The target is Immunity protein 8 from Paracoccus, and the binder is a nanobody, a single antibody domain that meets its target mainly through three loops, CDR1, CDR2 and CDR3. Every structure and outcome below is a computed prediction, and none has been tested in the laboratory. Residues are numbered sequentially along each chain as shown.

Target sequence: MRASIKSLDIEGLDDPEAWPEDIEYFAALIVMTIGPDYEDAGEFFSCTVCSPLWFAENVLKTKRLDPSHEDIQHPPKFGRHYLFATRFNEKLIVEAVRHWVTSQEGVDWQDLAVRLSRNLAWEFEDYREYVEAPQ

Starting design: QVQLVESGGGLVQAGGSLRLSCTASGYSGPFNLMAWYRQAPGKERELVAAIWTLGITRYADSVKGRFTISRDNTKNTVSLQMDSLKPEDTAVYYCNAIVIDLATNERYYFWGQGTQVTVSS

This is the structural model for those sequences.
């Protein structure tokens, strides 16, 4: 069983063809419908595409800790479901995602979806109930 | 506090139509994903339809061609147009919305209280 992308959008841009203001400092959400290549239907998959500069500043560096304890402010973290590009280039990003997705094979849909989940967030995986942050 | 409020449920004859609406309050930005789920008595809650911010949609096979999901991002509203209703569409319908934080890749979800849809034969 082979995967195919049924639909793909890059969200976080007002115009899908617009470039980010800073081509080397960006993050966006890639949302897709992916299913077996012999069907029209699919399930949702997503990932965050971002630059290493954006990732370092927004994921690895916390801005809410005491500045006098900088080593505590930058704890190591696992990153899941990120696609890295040094610069924003929509065509190259879409090509990289399509190439990887279409290279995946499984014995059935469950196996294929688990394989896709190695890089992509599968539908509603990792749900958390919203809790307002303490003030 | 974020609240999702459903409306438009009720009793309808088979072959009829209803339009469900869900409006969010207490959240200023658009949700990444909005959806309708349903749960009939004694059954598991199931996805009916879902729609991403820019309009990518997914439908359950059982409703494809009969139901249409849409959203208005300026009003934080999602709607479900239900046509050609069947008795097996009888369920409580729940509004669901998801926010994705790109810096953590965490997915925060919100649920409405549900609205009853009853389709009589």
């Amino acid at each position: 069983m082979r995967a195919s992308i049924k639909s793909l959008d890059i969200e976080g841009l007002d115009d899908p063809e617009a470039w980010p203001e800073d081509i080397e400092y960006f993050a966006a959400l890639i949302v897709m419908t992916i299913g077996p290549d012999y069907e029209d239907a699919g399930e949702f998959f997503s990932c965050t595409v971002c630059s290493p500069l954006w990732f370092a500043e927004n994921v690895l560096k916390t801005k809410r800790l005491d500045p006098s304890h900088e080593d505590i402010q930058h704890p190591p973290k696992f990153g899941r479901h990120y696609l890295f590009a040094t610069r924003f280039n929509e065509k190259l990003i879409v090509e990289a995602v399509r190439h990887w997705v279409t290279s995946q094979e499984g014995v059935d849909w469950q196996d294929l979806a688990v394989r896709l989940s190695r890089n992509l967030a599968w539908e509603f995986e990792d749900y958390r109930e919203y809790v307002e942050a303490p003030q | 506090q974020v609240q999702l409020v459903e409306s438009g449920g009720g009793l309808v004859q088979a072959g009829g139509s209803l339009r469900l609406s869900c409006t969010a309050s207490g959240y200023s930005g658009p949700f990444n994903l909005m959806a309708w789920y349903r749960q009939a008595p004694g059954k598991e809650r199931e996805l009916v339809a879902a729609i991403w911010t820019l309009g990518i949609t997914r439908y359950a096979d059982s409703v494809k061609g009969r139901f249409t999901i849409s959203r208005d991002n300026t009003k934080n509203t999602v709607s479900l147009q239900m046509d050609s209703l069947k008795p097996e569409d009888t369920a409580v319908y729940y509004c669901n919305a998801i926010v994705i934080d790109l810096a953590t890749n965490e997915r925060y979800y919100f649920w409405g209280q549900g609205t009853q849809v009853t389709v009589s034969s």

In the starting model, CDR2 lies along the target strand that runs from Ser7 to Glu11. The binder's Trp52 and Ile56 rest against nonpolar target residues such as Val31, while its Arg58 pairs with the target's Glu43 and Glu123. CDR1 adds Leu33, against the target's Phe44. CDR3 covers the other side: Leu102 sits among the target's Ala27, Ala28, Leu29, Thr48 and Trp54, Asn105 lies near Tyr82, and Glu106 to Tyr109 run beside the target's Arg128. Each trial changes the best design so far and is compared with it.

### Trial 1: Arg107→Val

Problem. Arg107 is in CDR3, beside the target's Ser46 and Arg128. What does the mutation Arg107→Val do?

Solution. It is predicted to be deleterious, and the starting design stays the best. Arg107 makes a hydrogen bond to the target's Ser46, which Val107 loses. Val107 keeps the backbone-to-backbone hydrogen bond with Arg128 and gains contact with Tyr127. The likely reason is that valine has no polar group to offer Ser46.

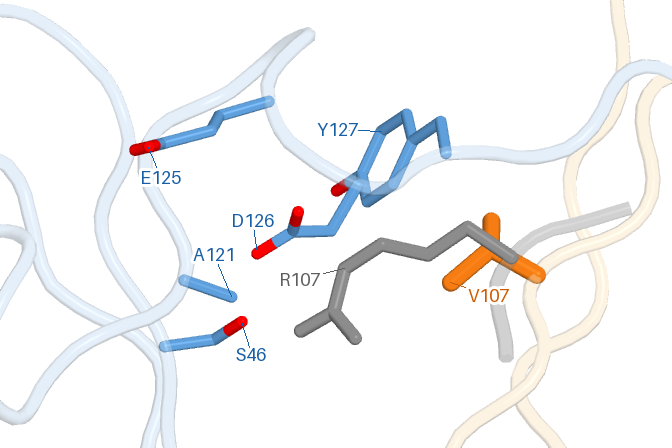
Arg107→Val in close-up, with the old side chain gray, the new one orange and target residues, including Ser46 and Tyr127, blue. Only one of the repeated predictions is pictured each time, with dashes for its possible hydrogen bonds; the text counts only contacts that most of the models share.

### Trial 2: Ala103→Asp

Problem. Ala103, in CDR3, lies close to the target's Tyr82. Can an acidic side chain take its place?

Solution. The mutation is predicted to be severely damaging, so the best design so far is unchanged. Ala103's backbone hydrogen-bonds to Tyr82. With Asp103 the model settles on no reliable arrangement, so there are no new contacts to interpret. Perhaps this spot has little tolerance for added size and charge.

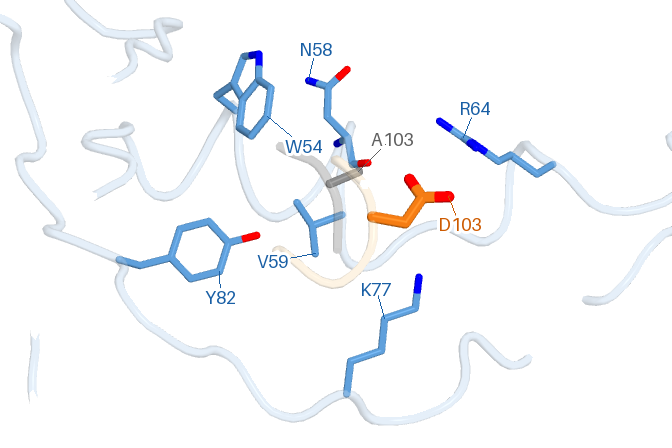
Ala103→Asp in close-up, with target residues including Trp54, Val59 and Tyr82.

### Trial 3: Leu54→Phe + Tyr109→Lys

Problem. Leu54 is in CDR2, by the target's Asp9 and Glu11; Tyr109 is in CDR3, by Tyr127 and Arg128. What happens when both change?

Solution. Predicted affinity falls sharply, and the pair is dropped. Leu54 touches Asp9 and Glu11 and makes a backbone hydrogen bond to Glu11, while Tyr109 lies against Tyr127 and Arg128. The model again gives no dependable pose. Lys109 would put a positive charge near the positive Arg128, which may hurt, but the trial cannot separate the two mutations.

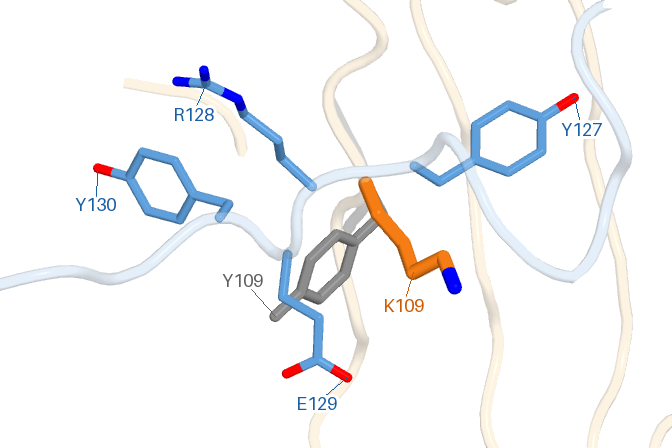
Tyr109→Lys in close-up, with target residues Tyr127, Arg128, Glu129 and Tyr130.

### Trial 4: Thr53→Arg

Problem. Thr53 is in CDR2, facing the target's Glu11. Does a long, positively charged side chain suit it?

Solution. It is predicted to be advantageous, and Arg53 is carried forward. Thr53 bonds to Glu11 through both its backbone and its side chain. Arg53 keeps the backbone bond, lies against Glu11 and Pro16, and hydrogen-bonds through its side chain to the backbone of Asp14. Nearby, Leu54 gains contact with Pro16 and Glu17, and Leu102 with Leu13. A positive charge probably suits a surface holding Glu11 and Asp14.

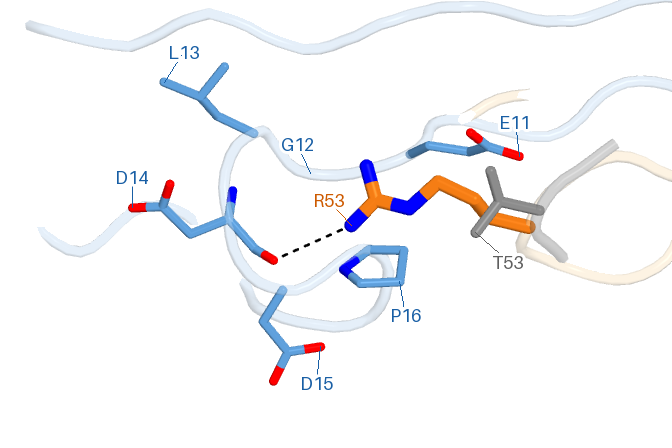
Thr53→Arg in close-up, with target residues including Glu11, Asp14 and Pro16.

### Trial 5: Leu54→Ile + Thr104→Tyr + Tyr109→Leu

Problem. One CDR2 residue and two CDR3 residues change together, with Arg53 in place. Is the set tolerated?

Solution. No: it is predicted to be strongly deleterious, and the best design so far stands. Ile54 loses Leu54's backbone bond to Glu11 and its contacts with Pro16 and Glu17, though it gains Val31. Arg53 loses its backbone bond to Glu11, its bond to Asp14 and its contact with Pro16. Tyr104 reaches Thr62, while Leu109 keeps Tyr127 but gives up side-chain contact with Arg128 and Glu129. The damage cannot be assigned to any one mutation.

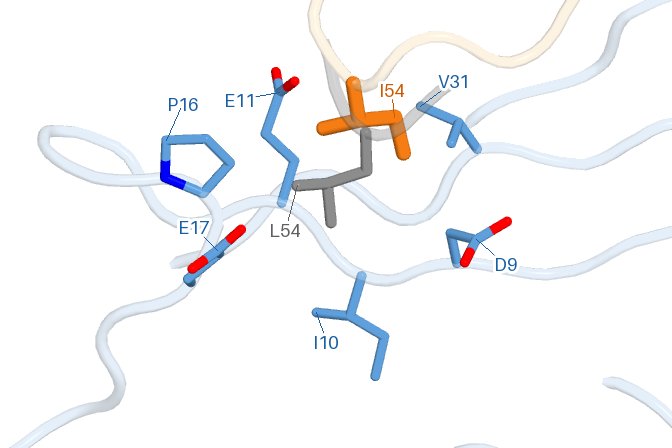
Leu54→Ile in close-up, with target residues including Asp9, Glu11, Pro16 and Val31.

### Trial 6: Arg53→Val

Problem. Arg53 now spans the target's Glu11, Asp14 and Pro16. Can a short nonpolar side chain replace it?

Solution. Predicted affinity falls a long way, and Arg53 stays. Val53 touches only Glu11, losing the backbone bond there as well as Asp14 and Pro16. Leu54 also loses its backbone bond to Glu11 and its contacts with Pro16 and Glu17. Valine is probably too short, and lacks the charge, to do arginine's work here.

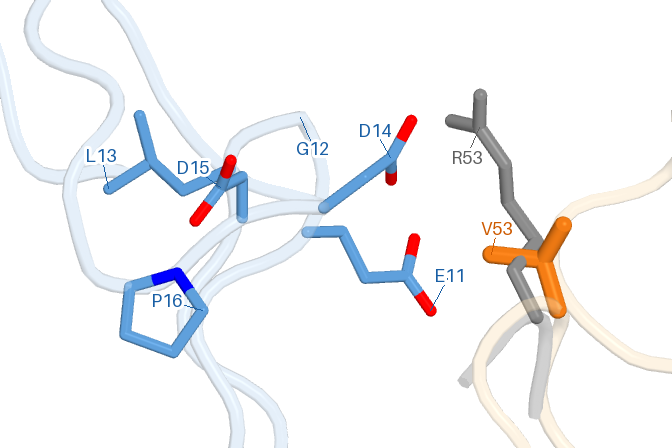
Arg53→Val in close-up, with target residues including Glu11, Asp14 and Pro16.

### Trial 7: Arg53→Thr + Leu54→Ala + Ile56→Ala

Problem. Three CDR2 residues along the target's first strand are cut down in size, position 53 returning to its original threonine. What is the effect?

Solution. The set is predicted to be highly damaging and is not kept. Thr53 bonds to Glu11 again but loses Asp14 and Pro16. Ala54 keeps its backbone bond to Glu11 and touches Asp9 alone. Ala56 makes only marginal contact where Ile56 met Ser7, Leu8, Asp9, Val31 and Phe44. Farther off, Glu106 loses its salt bridge with Arg128. Lost nonpolar bulk is a plausible cause, though the three shares remain unknown.

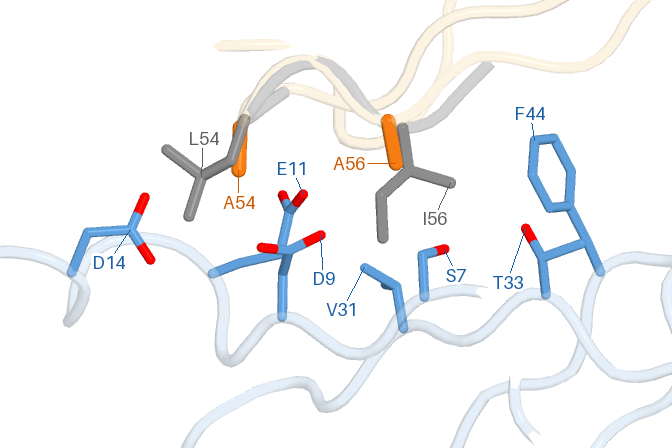
Leu54→Ala and Ile56→Ala in close-up, with target residues including Ser7, Asp9, Val31 and Phe44.

### Trial 8: Arg53→Phe

Problem. Can an aromatic ring stand in for Arg53?

Solution. This mutation is predicted to be deleterious, though less so than Arg53→Val, and Arg53 remains. Phe53 retains the backbone bond to Glu11 but loses side-chain contact with Glu11 and Pro16 and the bond to Asp14. Leu54 lets go of Glu17, and Leu102 trades Leu13 for Trp54. Phenylalanine has size but no charge, which may be what this acidic stretch misses.

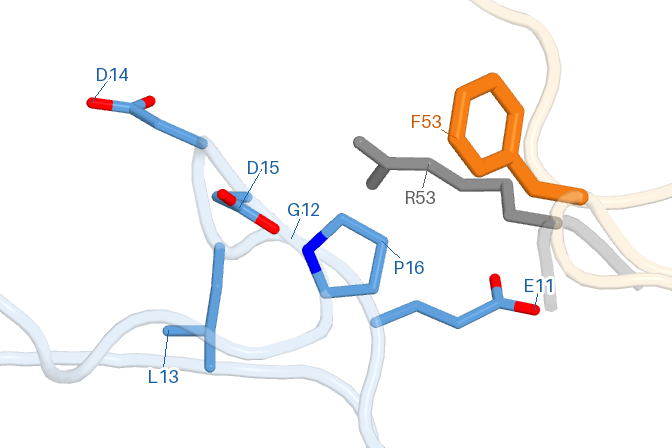
Arg53→Phe in close-up, with target residues including Glu11, Leu13, Asp14 and Pro16.

### Trial 9: Ile56→Val + Arg107→Leu + Tyr109→Trp

Problem. Ile56 is in CDR2; Arg107 and Tyr109 are in CDR3. How does this trio fare?

Solution. Predicted affinity drops steeply, and none of the three is kept. Val56 gives up Leu8 and Val31. Leu107 loses the hydrogen bond to Ser46 while gaining Phe124, and Trp109 retains only Glu129 of Tyr109's three side-chain contacts. Backbone bonds from Leu54 to Glu11 and from Ala103 to Tyr82 vanish, as does Arg53's bond to Asp14. The losses are spread too widely to single out one mutation.

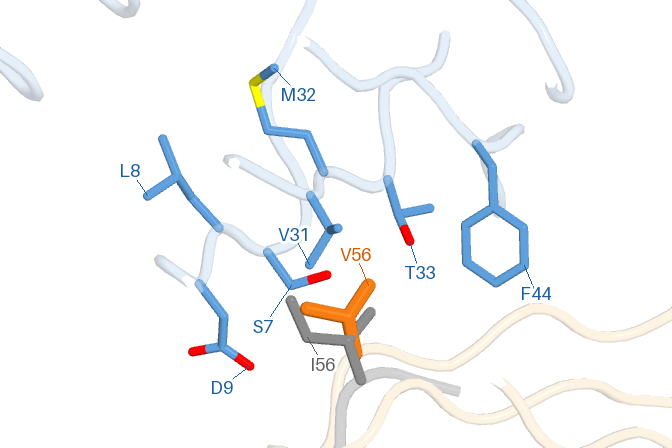
Ile56→Val in close-up, with target residues including Leu8, Asp9, Val31 and Phe44.

### Trial 10: Arg53→Leu + Leu54→Val + Tyr109→Leu

Problem. Two neighbours in CDR2 and one residue in CDR3 all become aliphatic. Is that acceptable?

Solution. It is predicted to be very damaging, and the best design so far is unchanged. Leu53 touches only Glu11, without arginine's bonds. Val54 loses the backbone bond to Glu11 and contact with Pro16 and Glu17, and Leu109 hardly meets the target. Uncharged side chains may serve poorly beside Glu11 and Asp14, but the trial does not isolate that effect.

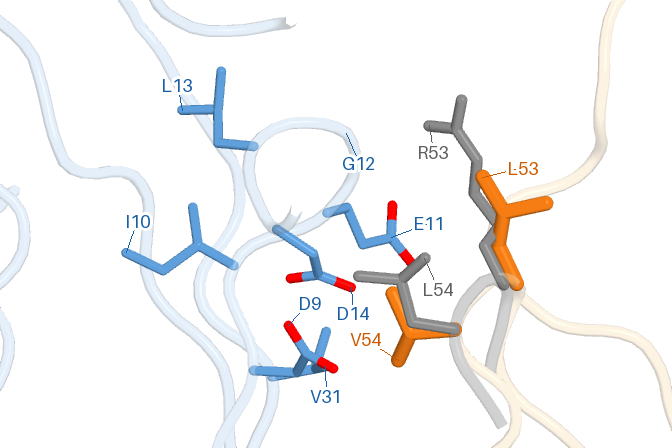
Arg53→Leu and Leu54→Val in close-up, with target residues including Asp9, Glu11, Asp14 and Val31.

### Trial 11: Trp52→Thr

Problem. Trp52, in CDR2, covers the target's Leu29, Val31 and Phe44. What if it becomes a small polar residue?

Solution. The mutation is predicted to be strongly deleterious, and Trp52 stays. Thr52 itself loses only Leu29. The larger change is next door, where Arg53 loses its backbone bond to Glu11, its bond to Asp14 and its contact with Pro16. Gains by Asn32, Tyr37 and Ile100 do not make up for this. The disturbance of Arg53 may matter more than the lost ring.

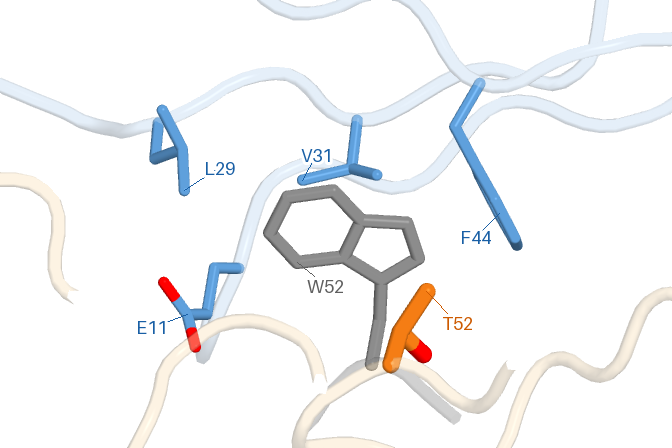
Trp52→Thr in close-up, with target residues Glu11, Leu29, Val31 and Phe44.

### Trial 12: Leu54→Phe

Problem. Phenylalanine returns at position 54, this time alone. Does it fit?

Solution. It is predicted to be deleterious, so Leu54 is retained. Phe54 touches only Glu11, losing the backbone bond there and contact with Asp9, Pro16 and Glu17. Arg53 loses its side-chain contacts with Glu11 and Pro16 and its bond to Asp14. The bulky ring probably fits poorly here.

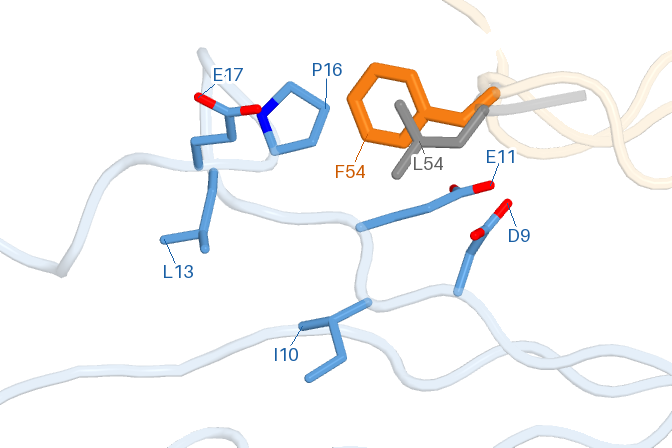
Leu54→Phe in close-up, with target residues including Asp9, Glu11, Pro16 and Glu17.

### Trial 13: Leu54→His + Ala103→Val + Arg107→Met

Problem. One CDR2 and two CDR3 positions change. What is the combined result?

Solution. Predicted affinity falls heavily, and the set is discarded. The whole binder shifts on the target. His54 gains a hydrogen bond to Asp14 but keeps only Glu11 of Leu54's contacts. Val103 holds the backbone bond to Tyr82 and adds Trp54 and Val59, while Met107 loses Ser46 and Arg128. Arg53 again loses its bonds to Glu11 and Asp14. With the pose moved, no single cause can be named.

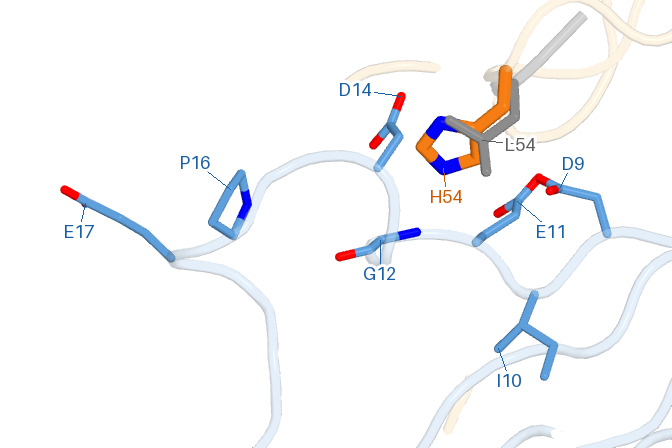
Leu54→His in close-up, with target residues including Asp9, Glu11, Asp14 and Glu17.

### Trial 14: Trp52→Ser + Leu54→Lys

Problem. In CDR2, a large ring becomes a small polar residue and a nonpolar side chain becomes a positive one. Do the two work together?

Solution. The pair is predicted to be beneficial, and both Ser52 and Lys54 are carried forward. Ser52 keeps only Phe44. Lys54 retains the backbone bond to Glu11 and contact with Asp9, Glu11 and Pro16, then adds a salt bridge with Glu17 and a side-chain hydrogen bond to the backbone of Ile10. Leu33, Ala35 and Tyr37 gain contacts at Glu123 or Phe124, although Arg58 loses its salt bridge with Glu123. Lysine's charge plausibly helps beside Glu17, but the shares of the two mutations are not separated.

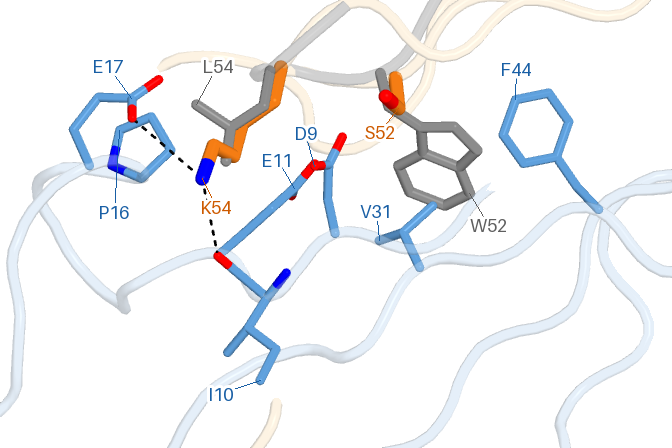
Trp52→Ser and Leu54→Lys in close-up, with target residues including Glu11, Glu17, Val31 and Phe44.

### Trial 15: Ala35→Trp

Problem. Ala35, in CDR1, now touches the target's Phe124. Would a much larger ring do more?

Solution. It is predicted to be damaging, and Ala35 stays. Trp35 meets Tyr127 instead of Phe124, and Leu33, Tyr37 and Ala50 all lose their contact with Phe124. Tryptophan is probably too large for this spot.

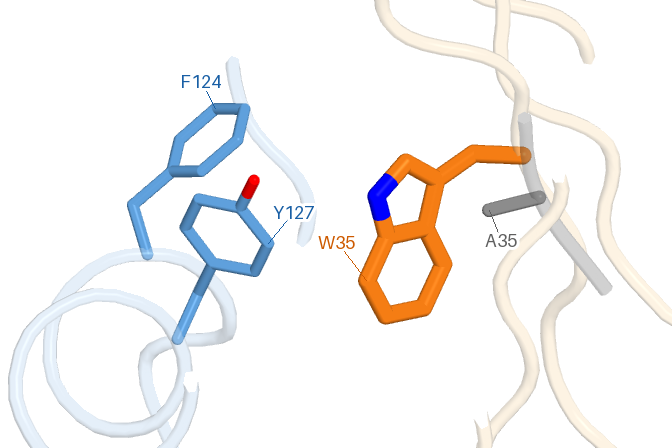
Ala35→Trp in close-up, with target residues Phe124 and Tyr127.

### Trial 16: Asn105→Gln

Problem. Asn105, in CDR3, lies by the target's Arg80 and Tyr82. What does one step of extra length do?

Solution. Predicted affinity falls, and Asn105 is kept. Gln105 stays against Tyr82 but exchanges the hydrogen bond to Arg80's backbone for one to Thr48. Elsewhere Leu33 loses Glu123 and Phe124, and Ala35 loses Phe124, while Arg58 regains its salt bridge with Glu123. The local exchange looks even, so the contacts leave the fall only partly explained.

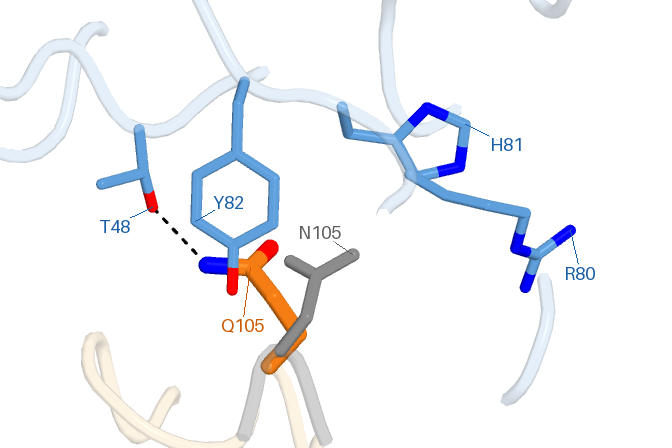
Asn105→Gln in close-up, with target residues Thr48, Arg80, His81 and Tyr82.

### Trial 17: Ile98→Val + Leu102→Tyr + Asn105→Gln

Problem. Glutamine comes back at 105, now with two more CDR3 mutations. Does the company change the result?

Solution. It does: the trio is predicted to be advantageous, and all three are carried forward. Val98 keeps contact with Phe124. Tyr102 keeps Leu13, Leu29 and the backbone bond to Tyr82, but leaves Ala27, Ala28 and Thr48. Gln105 bonds to Thr48 and touches His81 and Tyr82. Ala103 gains Val59, and Arg53 swaps its bond to Asp14 for a salt bridge with Glu11. Since Gln105 alone was unfavorable, the gain depends on its partners, but the contacts do not show which one.

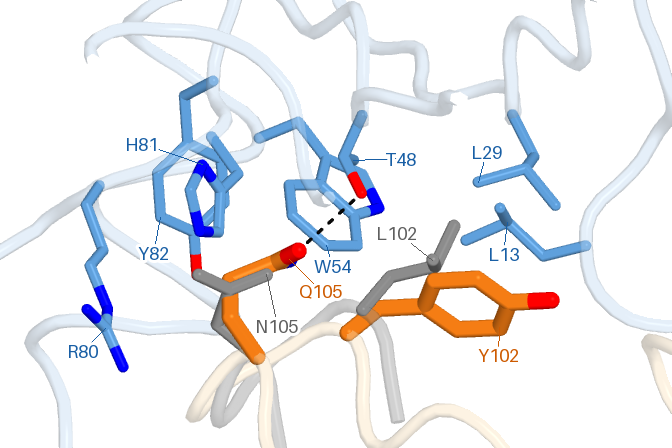
Leu102→Tyr and Asn105→Gln in close-up, with target residues including Leu13, Leu29, Thr48 and Tyr82.

### What this target wants from a binder

The overall best is the design from Trial 17, predicted to be far better than the start. It carries Ser52, Arg53, Lys54, Val98, Tyr102 and Gln105.

Final design: QVQLVESGGGLVQAGGSLRLSCTASGYSGPFNLMAWYRQAPGKERELVAAISRKGITRYADSVKGRFTISRDNTKNTVSLQMDSLKPEDTAVYYCNAVVIDYATQERYYFWGQGTQVTVSS

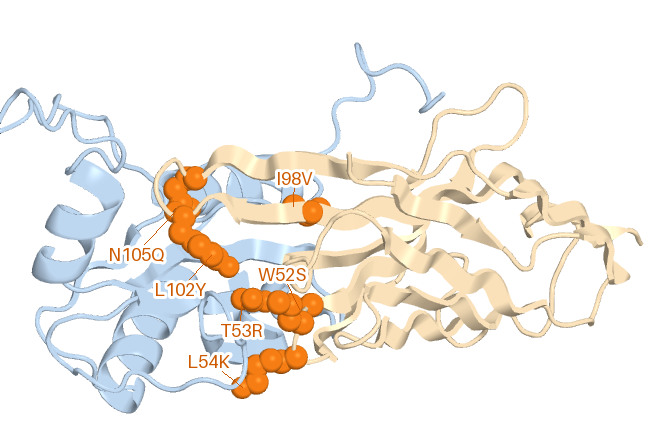
The whole final complex, with the target pale blue, the binder pale orange and the side chains that differ from the start shown as orange spheres.

The predictions favor positive charge in CDR2, facing the target's acidic stretch from Asp9 to Glu17. Position 53 is the clearest case: arginine improves on threonine, and valine and phenylalanine each fail alone. At 54, lysine succeeds together with Ser52, while phenylalanine fails alone and isoleucine, alanine, valine and histidine appear only in losing combinations. Position 52 depends on context, since threonine is damaging alone but serine is accepted beside Lys54.

Around the target's Phe44 and Phe124, the final model uses modest nonpolar side chains: Leu33, Ala35, Ala50, Ile56 and Val98. Tryptophan at 35 is best avoided. Shortening Ile56 occurs only in losing sets, so the case for keeping it is suggestive.

In CDR3, the predictions favor a small residue at 103, where aspartate is severely damaging, and arginine at 107, which reaches Ser46 and, in the final model, Glu123. Replacements of Tyr109 fail every time, but always in company, so its own worth is unsettled. Glutamine at 105 is favored only alongside Val98 and Tyr102, a reminder that a mutation should be judged in the design that carries it.